# Mutations in a minibinder against a BadM/Rrf2 family regulator

The target is a BadM/Rrf2 family transcriptional regulator from *Spirochaeta thermophila*.

Target sequence: MKVPAKVRYGLQALVHLALSHGAGPVSVKEIAEQYGISEKFLEGVFSHLRAAGLVLSTKGKGGGYTLRRPPHRITLREVVTAFEPYVIFPLSHEADEGPDAPIWADLEKHIQVWMEGRSLEELVGLVKRRRGILDYTI

Starting binder: MKFDEEKSKKEILKNLAKVLKTTTIMDKVIQKTYDKVYDYIKEFSDEDKSKFFMNFMDIMDNLSDEELVELAKLVQ

Co-folded model of the target and the binder:
């Protein structure tokens, strides 16, 4: 299974903001330096995250980006659909084509509900556990 | 056919390493390509930058491996 690159970049940016939540705006330069990502490219990522209503920008010195909502109020479904407006199994987009179409539609519905139940806070928790595991074993 | 655990582990690790390397190359090509066009779009409104970014990423996400390699040659 291949996650589109735009979704990967969007999630990376949002997870970083969530890790810094409450510490004020995070600059594009800071994120670019930490992850080795082009500042120009990250401006593109953030332009879309802002248009999607997931982040706020603050101009000027000390400016940058913050999450529009707390991490526990941002769902995985919102992040994915900001980049892929139609999250559909390839087979389910042919819903009127055969006797099995209702089965795929029901499966897609369950996946949508599952994604709605996952939060950016949960993703941050996974990142923290990965960092804690690495720190512990070194 | 007999299951060879050591051969299967090596094959799995080789395939995983190939996937990770391809992802890194794709990311590098995407970012370099975006950087080369940035001067044309840097003065766009925020809305137009977002539209451009999404169109750009849709193109990049739909490139075949062969097309990605050819683009990498052009952005060197």
């Amino acid at each position: 299974m291949k996650v589109p690159a735009k979704v990967r970049y969007g999630l990376q940016a949002l997870v970083h903001l969530a890790l810094s939540h409450g510490a004020g705006p995070v600059s594009v330069k800071e994120i670019a330096e930490q992850y080795g990502i082009s500042e120009k490219f990250l401006e593109g990522v953030f332009s879309h995250l802002r248009a999607a209503g997931l982040v706020l920008s603050t101009k000027g010195k000390g400016g940058g980006y913050t999450l529009r909502r707390p991490p526990h109020r941002i769902t995985l479904r919102e992040v994915v659909t900001a980049f892929e407006p139609y999250v559909i199994f390839p087979l389910s987009h042919e819903a009127d084509e055969g006797p099995d179409a209702p089965i795929w539609a029901d499966l897609e519905k369950h996946i949508q509900v599952w994604m709605e139940g996952r939060s950016l806070e949960e993703l941050v928790g996974l990142v923290k556990r990965r960092r804690g595991i690495l720190d512990y074993t070194i | 056919m007999k299951f060879d655990e050591e051969k299967s582990k090596k094959e799995i690790l080789k395939n995983l390493a190939k996937v990770l390397k391809t992802t890194t190359i794709m990311d590098k090509v995407i970012q370099k390509t975006y950087d080369k066009v940035y001067d044309y779009i840097k003065e766009f409104s925020d809305e137009d930058k977002s539209k451009f970014f999404m169109n750009f990423m849709d193109i990049m996400d739909n490139l075949s491996d062969e097309e990605l390699v050819e683009l990498a040659k052009l952005v060197q």

All structures and binding effects described here are computed predictions, not measurements.

## Design 1: F53Y/D61G

Binder F53 rests against target F41, G44, V45 and H48, while binder D61 contacts target P4 and hydrogen-bonds to the A5 backbone. Predicted affinity falls sharply, and the model cannot place the binder reliably. Tyrosine may bury a hydroxyl in a largely nonpolar site, and glycine may loosen helix 3.

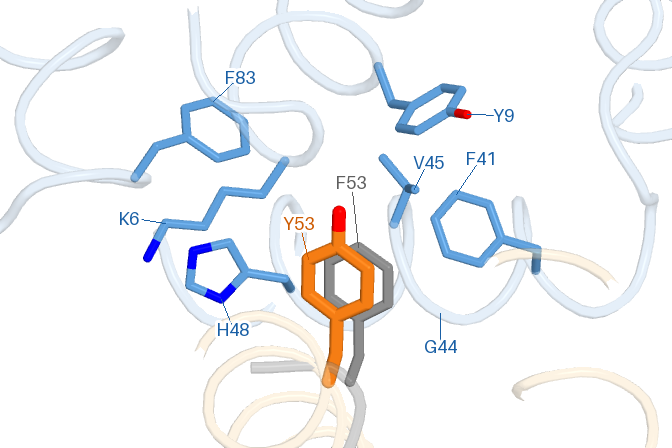
F53Y near target F41, V45 and H48, with the old side chain gray, the new one orange and target residues blue. Here and below, any dashes link polar atoms that lie close in one sampled model; the discussion ignores those that don't recur across predictions.

## Design 2: Y38F/D61Q

Binder Y38 lies against target K40, and D61 meets target P4 and A5. The pair is predicted to impair binding severely, leaving the binding mode uncertain. Either the lost hydroxyl or the lost carboxylate, which suits the exposed backbone amides at the start of a target helix, could be responsible.

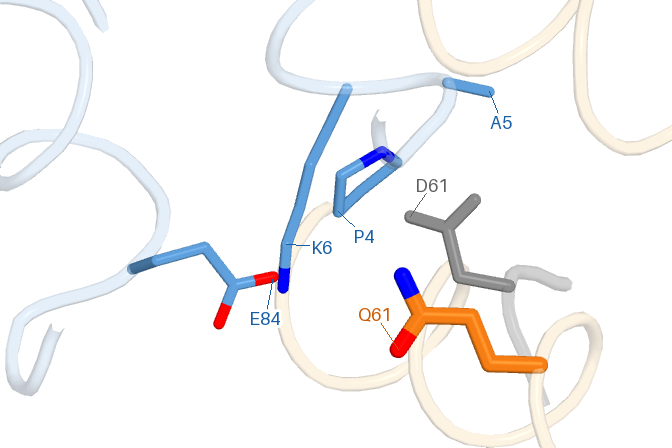
D61Q, overlaid on the earlier pose, near target P4, A5 and K6.

## Design 3: Y38Q/F56V

Binder Y38 contacts target K40, whereas binder F56 only grazes target F41. By the model, this design is far less likely to bind, and no dependable complex emerges. Removing two aromatic rings may weaken both the interface and the binder's own packing.

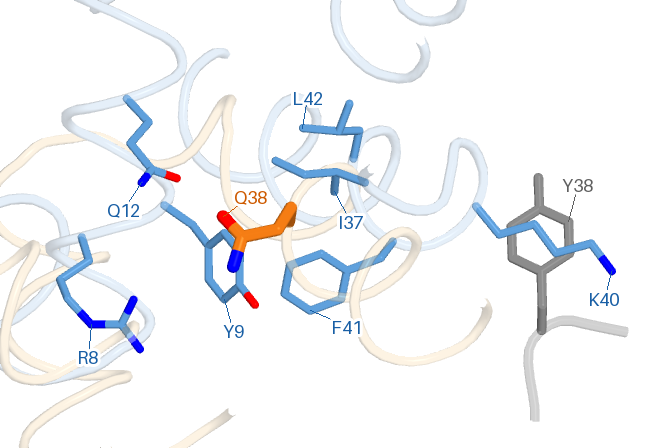
Y38Q, overlaid on the earlier pose, with target I37, K40 and F41.

## Design 4: T23D/D58W

Binder T23, in a loop, brushes target R8, and binder D58 forms a salt bridge with target K6. The mutations are predicted to be highly damaging, with no trustworthy placement. Tryptophan cannot keep the salt bridge, a plausible cause, although T23D may contribute.

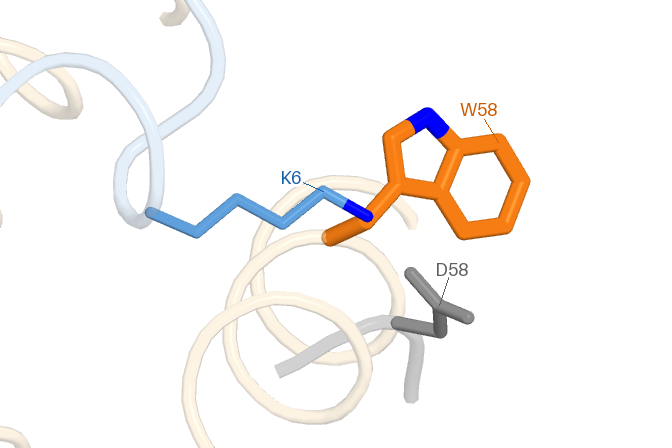
D58W, overlaid on the earlier pose, beside target K6.

## Design 5: M57K/D61P

Binder M57 sits against target A5, K6 and F41, next to the contacts of D61 with target P4 and A5. The pair is expected to reduce affinity greatly, and the pose is unresolved. Lysine probably brings an unwelcome positive charge near target K6, while proline may distort the binder's helix.

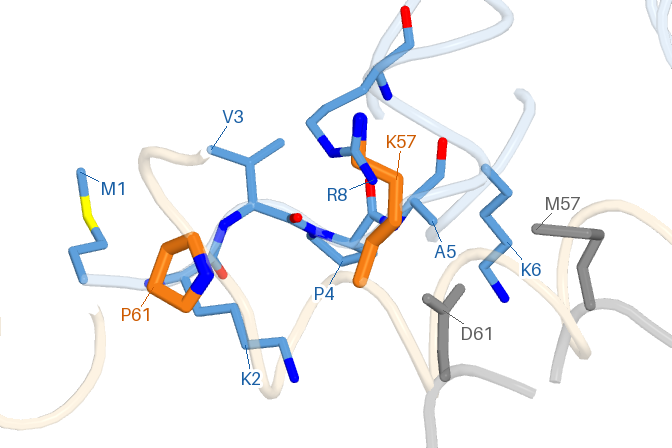
M57K/D61P, overlaid on the earlier pose, near target P4, A5 and K6.

## Design 6: T22E/N55F

Neither T22 in binder helix 1 nor N55 in helix 3 touches the target consistently. Predicted affinity rises, and this becomes the best design so far, with both mutations carried forward. The new residues also lack persistent target contacts, so the interface does not explain the gain.

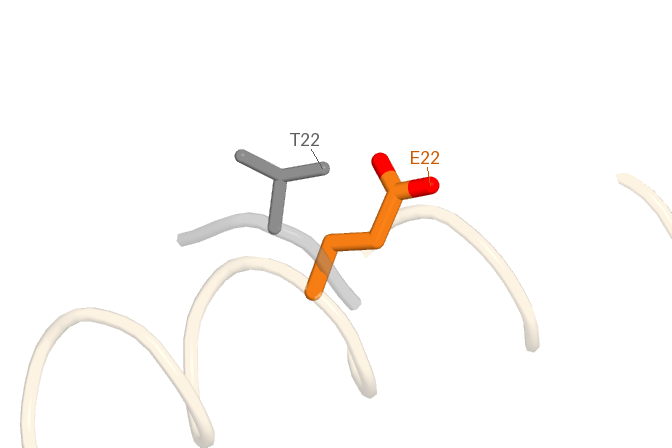
T22E, with no target residue close enough to be drawn.

## Design 7: Y34F/K36Y

Binder Y34 leans on target K40 and F41, while binder K36 has no regular partner on the target. The pair is predicted to impair binding and is dropped. F34 keeps both contacts and adds target G44, and Y36 stays out of the interface. Binder D39 gains a salt bridge with target K40, but binder Y38 loses a hydrogen bond to target E43. These mixed changes give no clear cause.

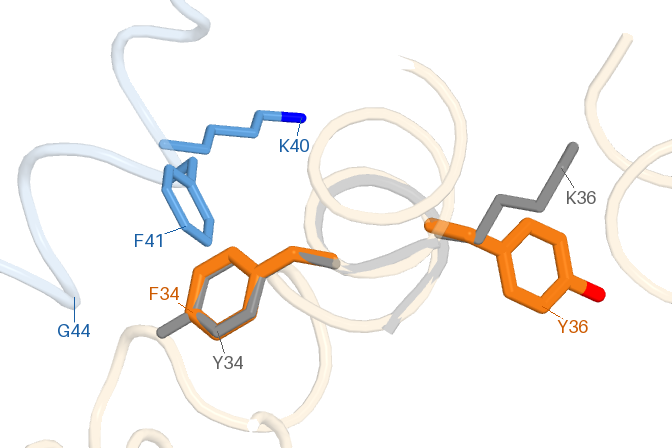
Y34F/K36Y with target K40, F41 and G44.

## Design 8: K7E/L74K

Binder K7 in helix 1 and L74 in helix 4 make no lasting target contact. This design is less likely to bind, by the model, than the best design so far. Neither replacement engages the target, so any cause is presumably indirect, such as poorer packing within the binder.

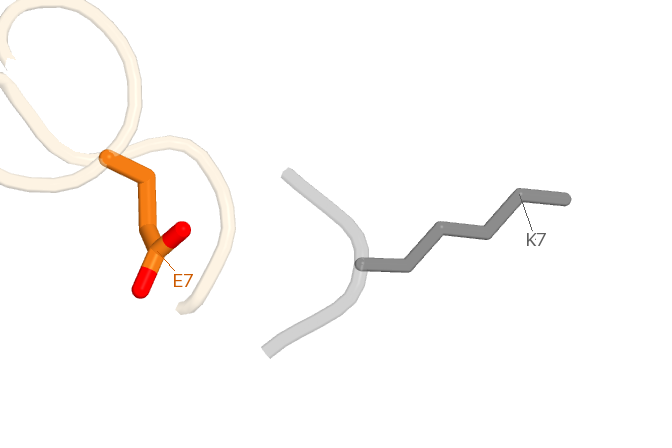
K7E, with the old binder overlaid on the new pose and no target residue near enough to show.

## Design 9: Y34K/M54F

Binder Y34 contacts target K40 and F41, and binder M54 nestles against target K6, H48 and F83. Predicted affinity falls steeply, and the model settles on no reliable arrangement. Lysine may be repelled by target K40, and a rigid ring may not fit where flexible methionine does.

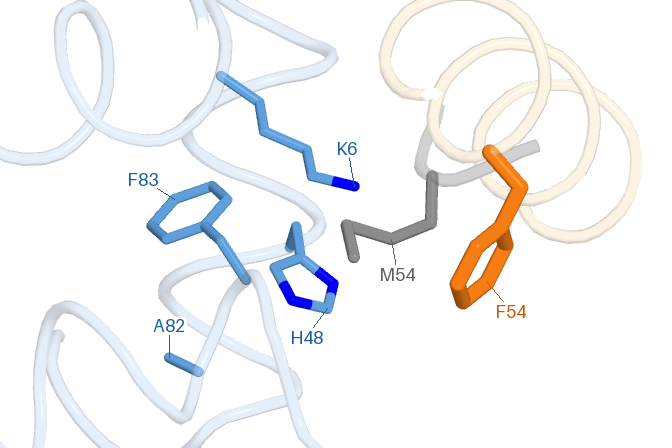
M54F, overlaid on the earlier pose, among target K6, H48, A82 and F83.

## Design 10: S50T/M57Q

Binder S50 touches target S47 and H48 and hydrogen-bonds to the latter, while M57 covers target A5, K6 and F41. The mutations are expected to reduce affinity substantially, and the complex is poorly defined. Glutamine, like lysine earlier, puts a polar group at a hydrophobic contact, and threonine's extra methyl may crowd H48.

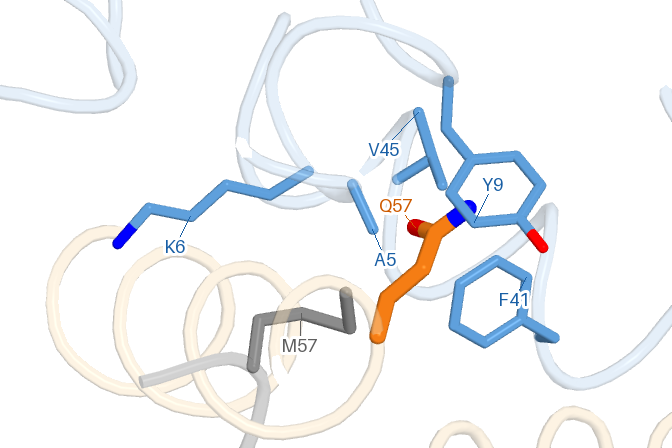
M57Q, overlaid on the earlier pose, near target A5, K6 and F41.

## Design 11: D35L/F53I

Binder D35 hydrogen-bonds to target S38 and touches K40, and binder F53 lies over target F41, G44 and V45. The pair is predicted to be very damaging, yielding no credible pose. Leucine cannot make that hydrogen bond, and branched isoleucine may fill the site less well than a flat ring.

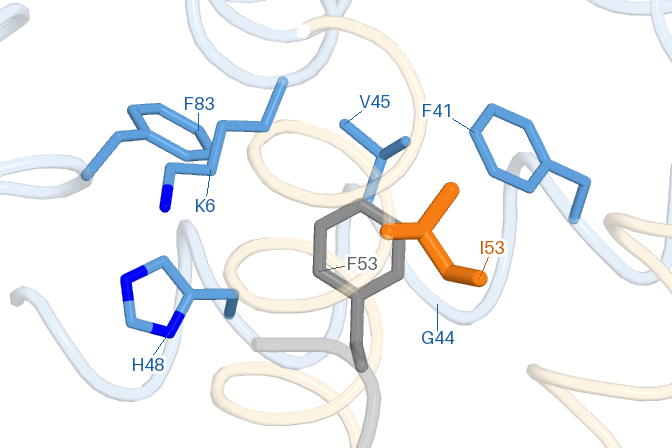
F53I, overlaid on the earlier pose, near target F41, G44 and V45.

## Design 12: Q31V/D61I

Binder Q31 hydrogen-bonds to target Y9 and the S38 backbone and contacts I37 and F41. Binder D61 touches target P4 and A5 and bonds to the A5 backbone. Predicted affinity falls far below that of the best design so far. The binder shifts, with V31 retaining only F41 and I61 just skimming P4. Losing hydrogen bonds from both helices is the likely reason.

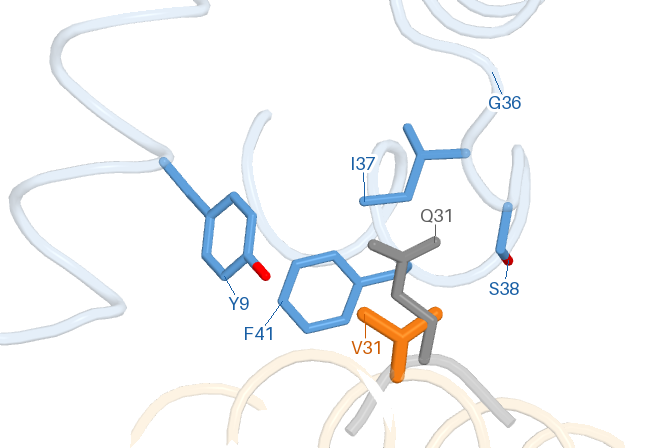
Q31V with target Y9, I37, S38 and F41.

## Design 13: I25N/Y34F

Binder I25 is a loop residue without stable target contacts, and Y34 rests on target K40 and F41. The pair is predicted to improve binding and joins T22E/N55F in the best design so far.

F34 keeps both contacts, and N25 makes no lasting ones. Binder F53 gains contact with target H48, and D61 a hydrogen bond to the target K6 backbone. Binder D27 and S50 lose packing against target Y9 and H48, respectively, and the bond from binder Y38 to target E43 disappears. Since Y34F also appears in design 7, its hydroxyl seems dispensable, but neither mutation can be credited alone.

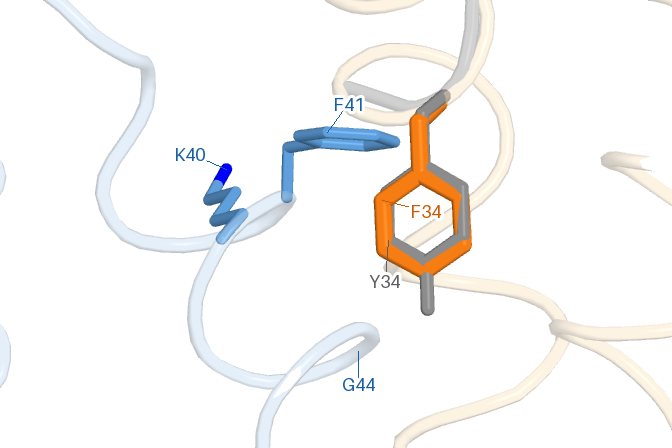
Y34F against target K40, F41 and G44.

## Design 14: F34L/S50Y

Binder F34 contacts target K40 and F41, and binder S50 hydrogen-bonds to target H48. By the model, binding becomes much less likely, and the binder's position is uncertain. Leucine offers less surface than a ring, and tyrosine is probably too large for the space serine occupies.

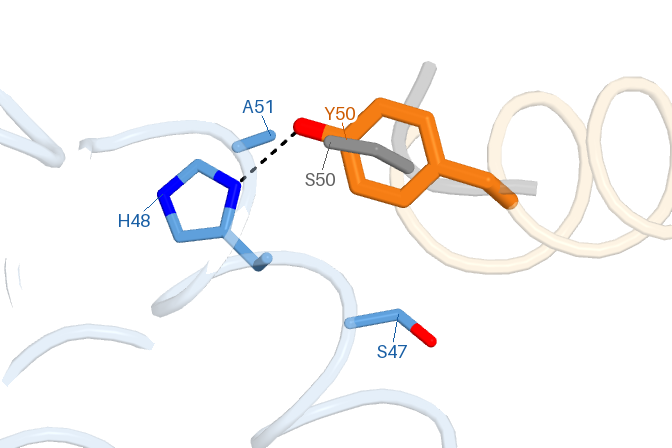
S50Y near target S47, H48 and A51.

## Design 15: Q31R/F34L

Binder Q31 bonds to target Y9 and the S38 backbone while touching I37 and F41, and F34 adjoins target K40 and F41. The pair is predicted to impair binding markedly, with no convincing complex. Arginine may not reproduce glutamine's hydrogen-bond geometry, and F34L again removes a ring beside F41.

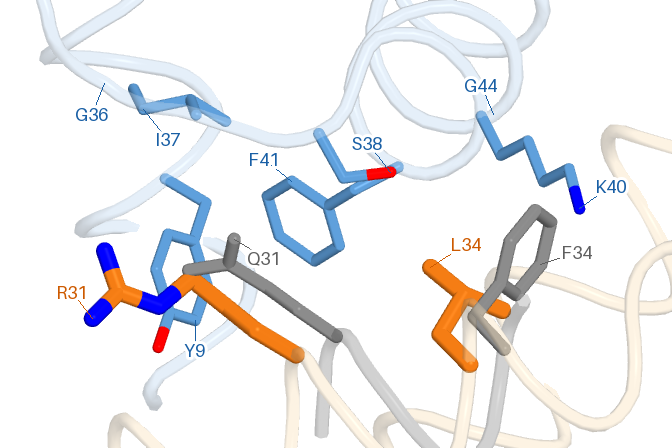
Q31R/F34L with target Y9, S38, K40 and F41.

## Design 16: M26K/K28E

Binder M26 and K28, in helix 2, have no consistent target partners. The mutations are expected to enhance affinity, and both are carried into the best design so far. Neither new residue contacts the target persistently, although binder D35 gains contact with target K40. The benefit may be indirect, perhaps through the positioning of helix 2.

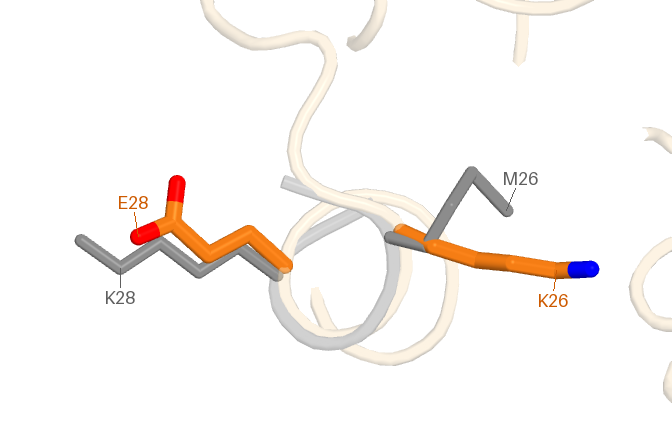
M26K/K28E, with no target residue within drawing range.

## Design 17: Q31L/F34D

Binder Q31 engages target Y9, I37, S38 and F41, and F34 spans target K40, F41 and G44. Predicted affinity falls heavily. L31 keeps only F41, while D34 touches F41 and hydrogen-bonds to its backbone.

Binder D35 trades its bond to target S38 and its packing against K40 for a K40 salt bridge. Binder D46 and S50 gain contacts with target R50 and S47, respectively, and F53 loses target H48. The gains apparently cannot replace glutamine's hydrogen bonds and the aromatic ring.

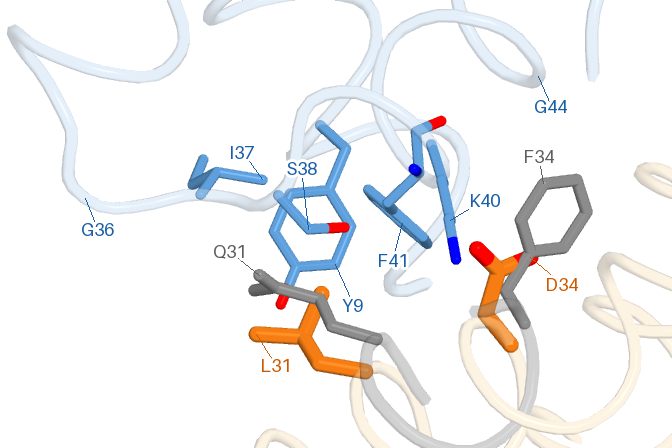
Q31L/F34D with target Y9, S38, K40, F41 and G44.

## The final design

Design 16 is the best overall, carrying T22E/I25N/M26K/K28E/Y34F/N55F. It is predicted to bind far better than the starting binder, with a confidently modelled interface.

Final binder: MKFDEEKSKKEILKNLAKVLKETTNKDEVIQKTFDKVYDYIKEFSDEDKSKFFMFFMDIMDNLSDEELVELAKLVQ

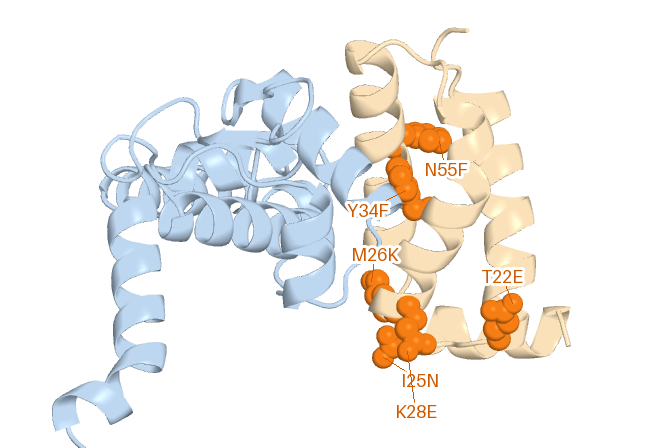
The final complex, with the target pale blue, the binder pale orange and mutated side chains as orange spheres.

## What this target wants from a binder

The predictions favor a hydrophobic center around target F41, supplied by binder helices 2 and 3. It consists of binder I30, an aromatic ring at 34, phenylalanine at 53 and methionine at 57, with M54 reaching target K6, H48 and F83 and Y38 covering target K40.

Around this center, they favor retaining precise polar partners: binder Q31 for target Y9 and the S38 backbone, D35 for target S38, a small serine at 50 for target H48, and D61 for the target A5 and K6 backbone. Binder D27, D46 and D58 pair with target R8, R50 and K6, respectively.

The predictions disfavor designs with nonaromatic residues at 34, polar or charged residues at 57, larger residues at 50, or any tested replacement of Q31, F53 or D61. Because mutations always come in pairs, these individual preferences remain inferences. Five of the six retained mutations lie outside the persistent interface, so the predictions favor preserving the contact residues while exploring the positions around them.